# Shaping a minibinder against a DUF3224 domain-containing protein

The target was a DUF3224 domain-containing protein from Pseudomonadota.

Target sequence: MSKIAKGEFTVSLKPLEFEGVATAAKLGRMSIDKQITGDLVATTQGQMITAMGEAQGSGVYTAVERVAGTLDDRQGSFALYHVGTMVRGAPSLSVKVVPDSGTDGLAGISGDFKIVIDNGKHLYEFAYSLPGVE

Starting binder: DEERERMTRQMRRLTRVMARAEKALKRGDKEEIRRLLAGANPLERKGLELLLKYPDDVKDPEIVFGIVFGVMI

Computed backbone of the complex, before any changes:
Amino acid sequence: MSKIAKGEFTVSLKPLEFEGVATAAKLGRMSIDKQITGDLVATTQGQMITAMGEAQGSGVYTAVERVAGTLDDRQGSFALYHVGTMVRGAPSLSVKVVPDSGTDGLAGISGDFKIVIDNGKHLYEFAYSLPGVE
Amino acid sequence: DEERERMTRQMRRLTRVMARAEKALKRGDKEEIRRLLAGANPLERKGLELLLKYPDDVKDPEIVFGIVFGVMI
């Protein structure tokens, strides 16, 4: 049985050099650091890689980030992976728990992390499952 | 659905704002930058402020595009 954790986060971004990749390859890299509050109280560290399309507002990103903190009173960590596209400004995102990345009280966690932007605020709905939680 | 359509409108607008900002910075058009900031919603302001924080990176359109994704996630 899955549960839904809700709350907000803030994100800090820093452009990074993409070592070993020519500028003509149209690839970018960026660090992502979050402060998450609500049912999940955590910090994250991660990085994003992007590939730009030829049309304005088109491309893809991938990212991974490690989440460390407390989810509904269970302490531990897990990782998230992202794949997202934009097609001339229209986004489609998938953010999921990395298989077997959970530790301590979060061992065995799986889930989908949904992001909603409301008036500049990042809201989340994290649909997750843990072994033995019914 | 309404939520996804709203996100799309937000991101399309952000994309246009960031593209205008990139062009303005490359040509030194400070008045255009002021206009963009004055009209920015909170998400767009975050993107513009980040772009202005790293002005040397603005000449790489890949970094500007990364900011569009980055402020969403």

All structures and outcomes here were predicted by computer, and none was measured in an experiment.

## The binder's C-terminal end and target Y61

The first step made L43M/F69L/I73K in the starting binder, which served as the reference until bettered. L43 had touched target I117, F69 a patch including target M48, Y61 and M86, and I73 target K34, Y61, H82 and I115. The predicted verdict was a greatly impaired binder. The pose shifted, M43 had no steady contact, and L69 kept only target Y61. Lost packing and repulsion between K73 and target K34 may both have contributed.

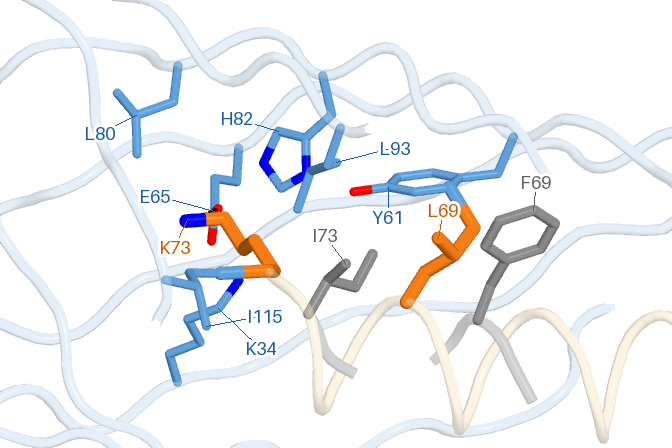
I73K and F69L near target K34 and Y61, with old side chains gray, new ones orange and target residues blue. Dashes in these pictures mark polar contacts in a single prediction; the text goes by what most predictions agree on, which may be fewer bonds.

D57I/E62L/F69S changed F69 again, along with D57, which rested on target P15, and E62, which lay against target K26, L27 and G28. Modelled binding was far looser. I57 and L62 still packed, but S69 reached only target Y61, suggesting that a small polar residue could not cover this largely hydrophobic patch.

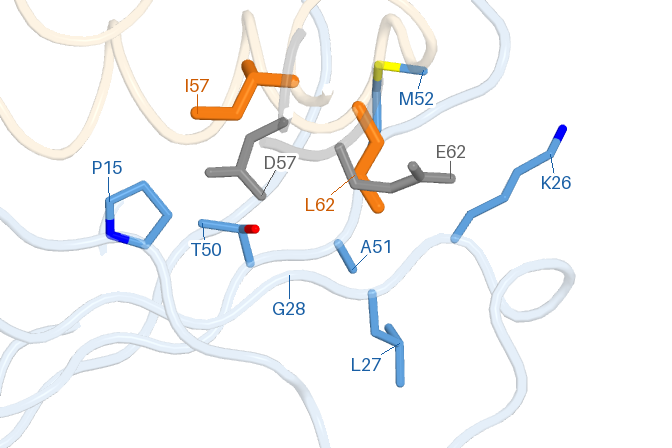
E62L and D57I near target P15, K26 and L27.

## Around target L27

E3R/E62D shortened residue 62 and reversed the charge of E3, the salt-bridge partner of target K114. The binder appeared to bind just as tightly in the prediction. R3 paired with target E125 instead, perhaps an even trade, and D62 hydrogen-bonded to the backbone of target L27.

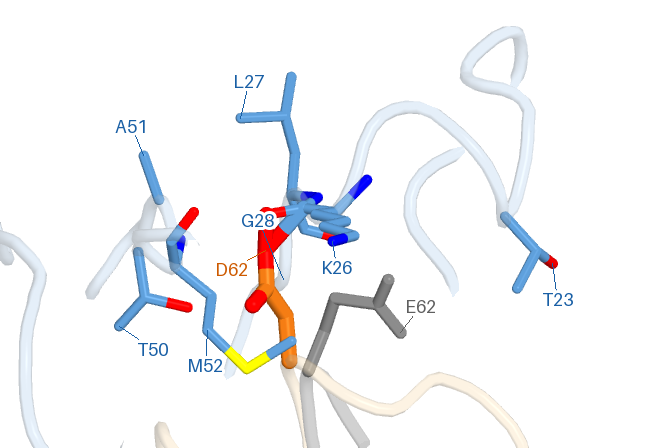
E62D beside target K26, L27 and G28.

R4Q/E62N/I63V replaced E62, I63 on target P15, and R4, which had no steady partner. This binder was predicted to engage the target more tightly and became the reference. V63 kept its contact, while Q4 hydrogen-bonded to the target backbone at P91, and N62 at T23 and L27. Amides suit exposed backbone groups, though no change could be credited alone.

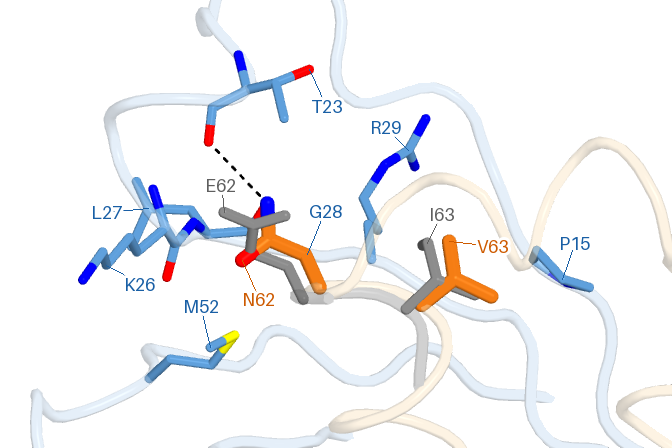
E62N and I63V near target P15, T23 and L27.

## Target L13, P15 and the I117 region

Q4L/D57W/V71M altered Q4, bonded to target P91, D57 on target P15, and V71, whose backbone bonded to target H122. Computed affinity came out even with the reference. M71 kept its bond and reached target L13, possibly offsetting the lost Q4 bond and reduced packing on target I117.

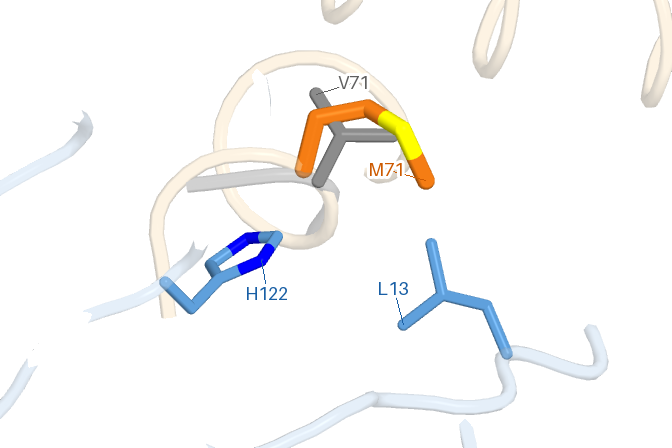
V71M with target L13 and H122.

In Q10E/D57E, the old residues had touched target I117 and P15, respectively. The modelled complex was as tight as the reference. Both contacts survived, and E10 bonded to the target backbone at N119 and G120. Binder K46 and N62 each lost a hydrogen bond, which may have cancelled the gain.

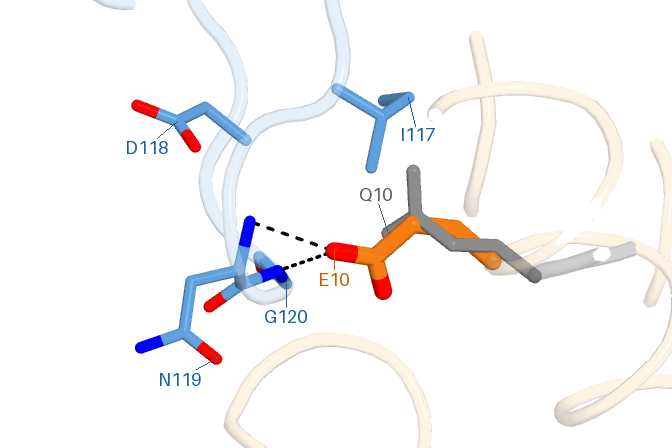
Q10E near target I117, N119 and G120.

M7L/L50I exchanged M7, against target P91 and I117, and L50, against target L13. The prediction was an equivalent binder. I50 kept its partner while L7 held only target P91, suggesting some tolerance for similar hydrophobic residues.

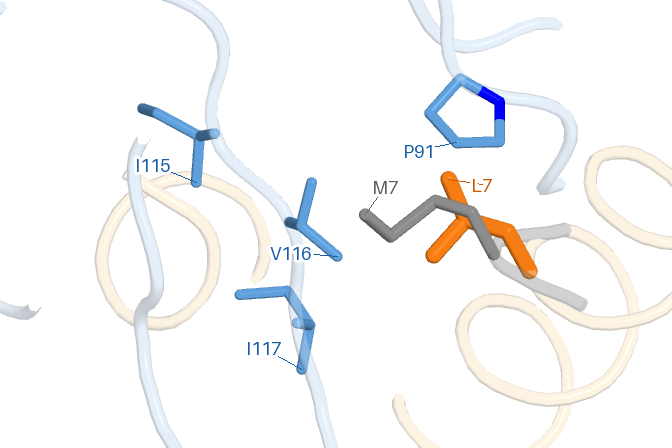
M7L near target P91 and I117.

## Helix 4 and the target's strands

D57E/I67M lengthened the acid on target P15 and replaced I67, which only grazed target L13 and M30. Predicted binding was tighter, and both changes were carried forward. E57 kept its contact and M67 settled against target M30. Since D57E had appeared in a neutral step, methionine's longer reach was the likelier cause.

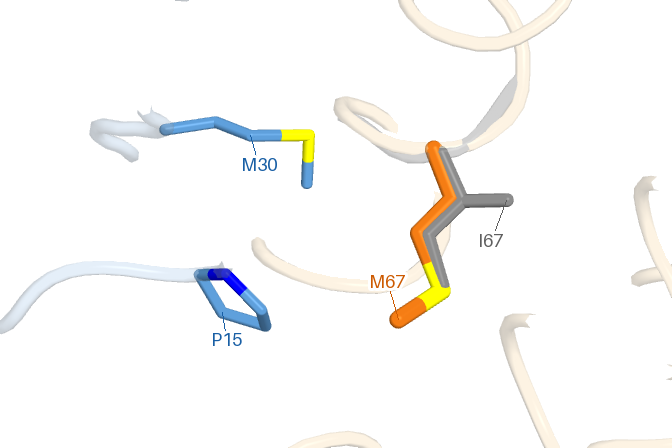
I67M with target P15 and M30.

N62E/I73V restored glutamate beside target K26 and L27 and trimmed I73, which packed against target Y61 and H82. The binder appeared to bind less tightly in the model. E62 added target M52, but V73 lost target H82 and F65 lost target T50. Either change could have been responsible.

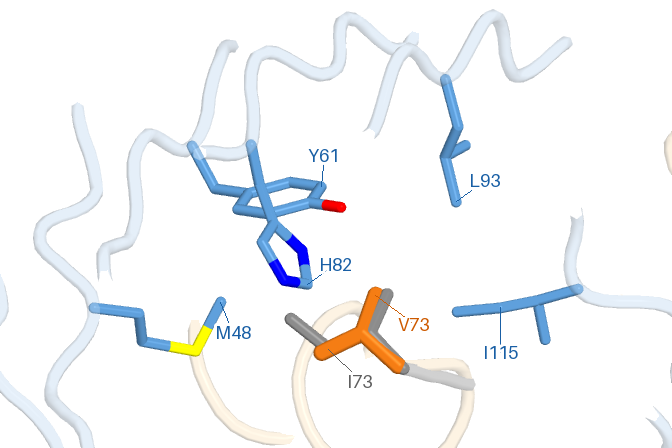
I73V near target Y61 and H82.

Q4L/Y54M/I73Y enlarged that terminal residue, removed the amide bonded to target P91, and replaced Y54 on target K14 and P15. This binder was expected to engage far less tightly than the reference. Y73 traded target H82 for L93 and I115, M54 kept only target P15, and helix 1 lost hydrogen bonds from positions 4 and 10. The cost may have been spread across these sites.

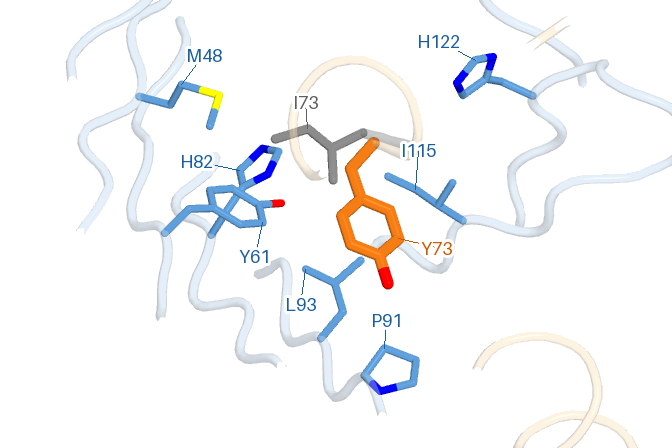
I73Y among target Y61, H82, L93 and I115.

E3L/G66I/G70F replaced the partner of target K114 and two glycines, G66 skimming target M30, M48 and T50, and G70 skimming target V11, L13 and M48. Predicted affinity came out far behind. I66 and F70 both gained packing, but the salt bridge vanished and M67 left target M30. The glycines may have let the helix lie close to the strands.

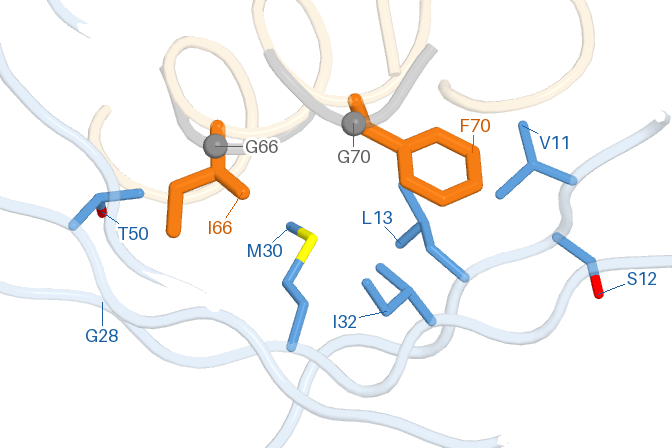
G66I and G70F near target V11, L13, M30 and T50.

F69M/V71M/I73V revisited F69 on the target's Y61 patch, V71 at target H122, and I73 at target K34, Y61 and H82. The computed complex was tighter, making this the reference. M69 exchanged target M48 for T50, and M71 kept the backbone bond. V73 lost its bond to target K34 but packed against target I32, M48 and Y61, while M72 gained target Y61 and M86. Because I73V had also featured in a losing step, joint repacking seemed a plausible explanation.

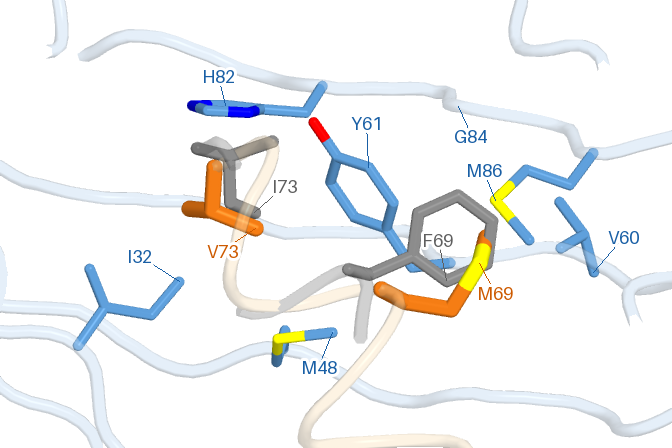
F69M and I73V near target I32, M48, Y61 and M86.

Q10R/N62L/M69I changed Q10 and N62, bonded to the target backbone at I117 and T23, and M69 on the same patch. The modelled verdict was an impaired binder. R10 kept its bond, but L62 did not, I69 lost target T50, and E3 lost its salt bridge. The missing amide and isoleucine's shorter, branched shape were both possible causes.

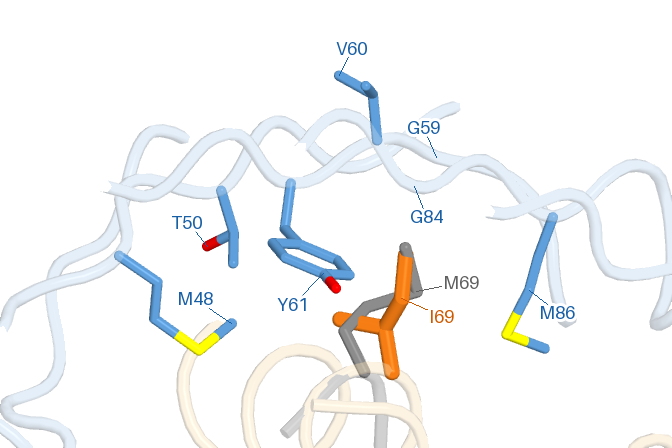
M69I among target T50, V60, Y61 and M86.

## The flanking contacts and the hydrophobic centre

L43M/Y54K/D60V replaced L43 on target I117, Y54 on target K14 and P15, and D60, which brushed target T23. Binding was predicted to be far looser. None of the new residues held a steady contact, and the binder moved, as in the earlier step containing L43M. L43 and Y54 may have helped to position it.

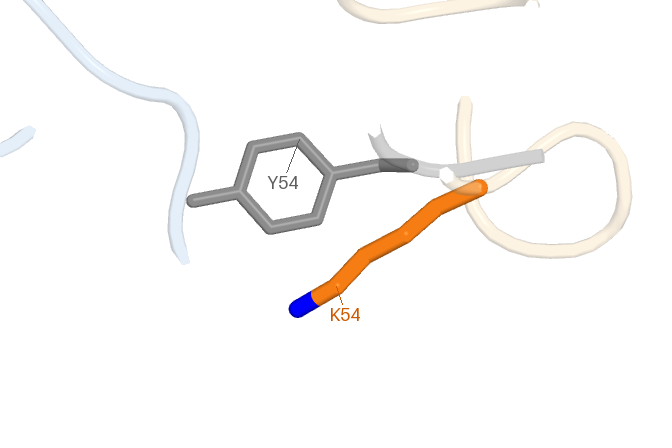
Y54K, with the old binder laid onto the new pose and no target residue close enough to draw.

M7L/T15V altered M7 on target P91 and I117, and T15 on target Q56. In the model, the binder appeared to hold just as tightly. L7 kept both partners and V15 added target G57, while M69 lost target T85. The similar sizes of old and new residues probably limited the effect.

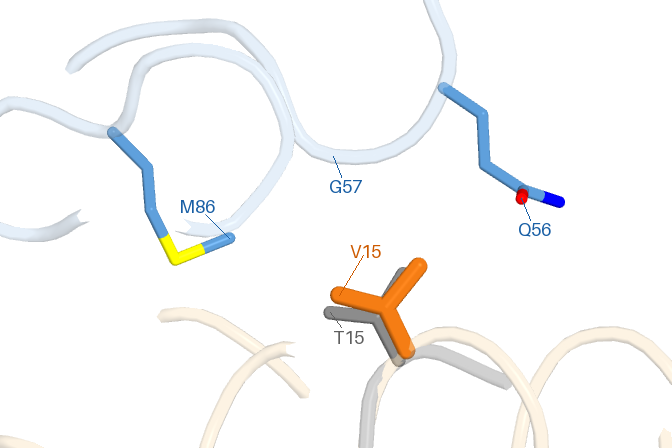
T15V near target Q56, G57 and M86.

Q4N/K46N/G70D shortened Q4 and K46, bonded to the target backbone at P91 and G120, and replaced the glycine near target L13 and M48. This binder was computed to engage far less tightly. N46 kept its bond, N4 lost contact, and D70 pressed against target L13. Placing a charge against a hydrophobic surface was probably costly, though that change was not tested alone.

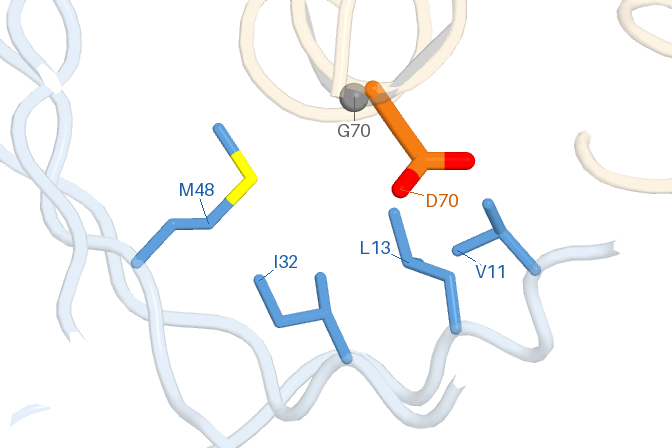
G70D near target V11, L13, I32 and M48.

Y54W/M72L changed the ring on target K14 and P15 and the methionine on target Y61, M86, P91 and L93. Predicted affinity came out even, so the reference stood. W54 kept both partners and L72 lost only target Y61, suggesting that both sites accepted related side chains.

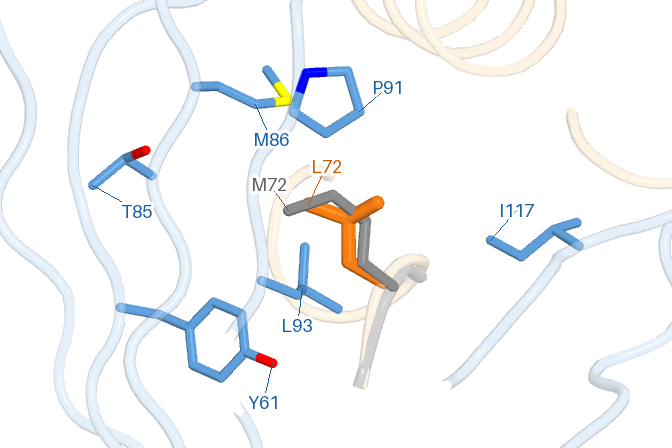
M72L among target Y61, M86, P91 and L93.

## The whole interface

The best design carried R4Q/D57E/E62N/I63V/I67M/F69M/V71M/I73V and was predicted to bind far better than the start.

Final binder: DEEQERMTRQMRRLTRVMARAEKALKRGDKEEIRRLLAGANPLERKGLELLLKYPDEVKDPNVVFGMVMGMMV

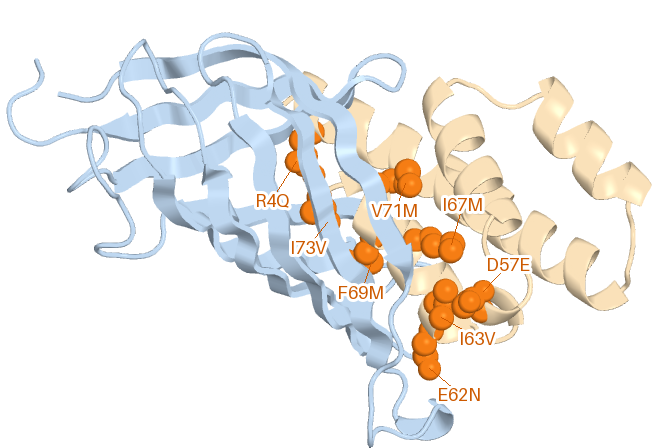
The final complex, with the target pale blue, the binder pale orange and side chains that differ from the start as orange spheres.

Because changes always came in groups, preferences at single positions remained inferences. The predictions favored a hydrophobic face on the target's strands, made of binder F65, M67, M69, M72 and V73, with glycine retained at 66 and 70. Position 69 seemed to need the reach of methionine or phenylalanine, 72 accepted methionine or leucine, and 73 suited a modest aliphatic residue.

Around that face, they favored amides at binder positions 4 and 62 to meet the target backbone, leucine at 43 against target I117, and an aromatic ring at 54 over target K14 and P15. They disfavored designs with leucine, isoleucine or serine at 69, lysine or tyrosine at 73, or bulk or charge in place of the glycines, even when the new side chains made contacts of their own.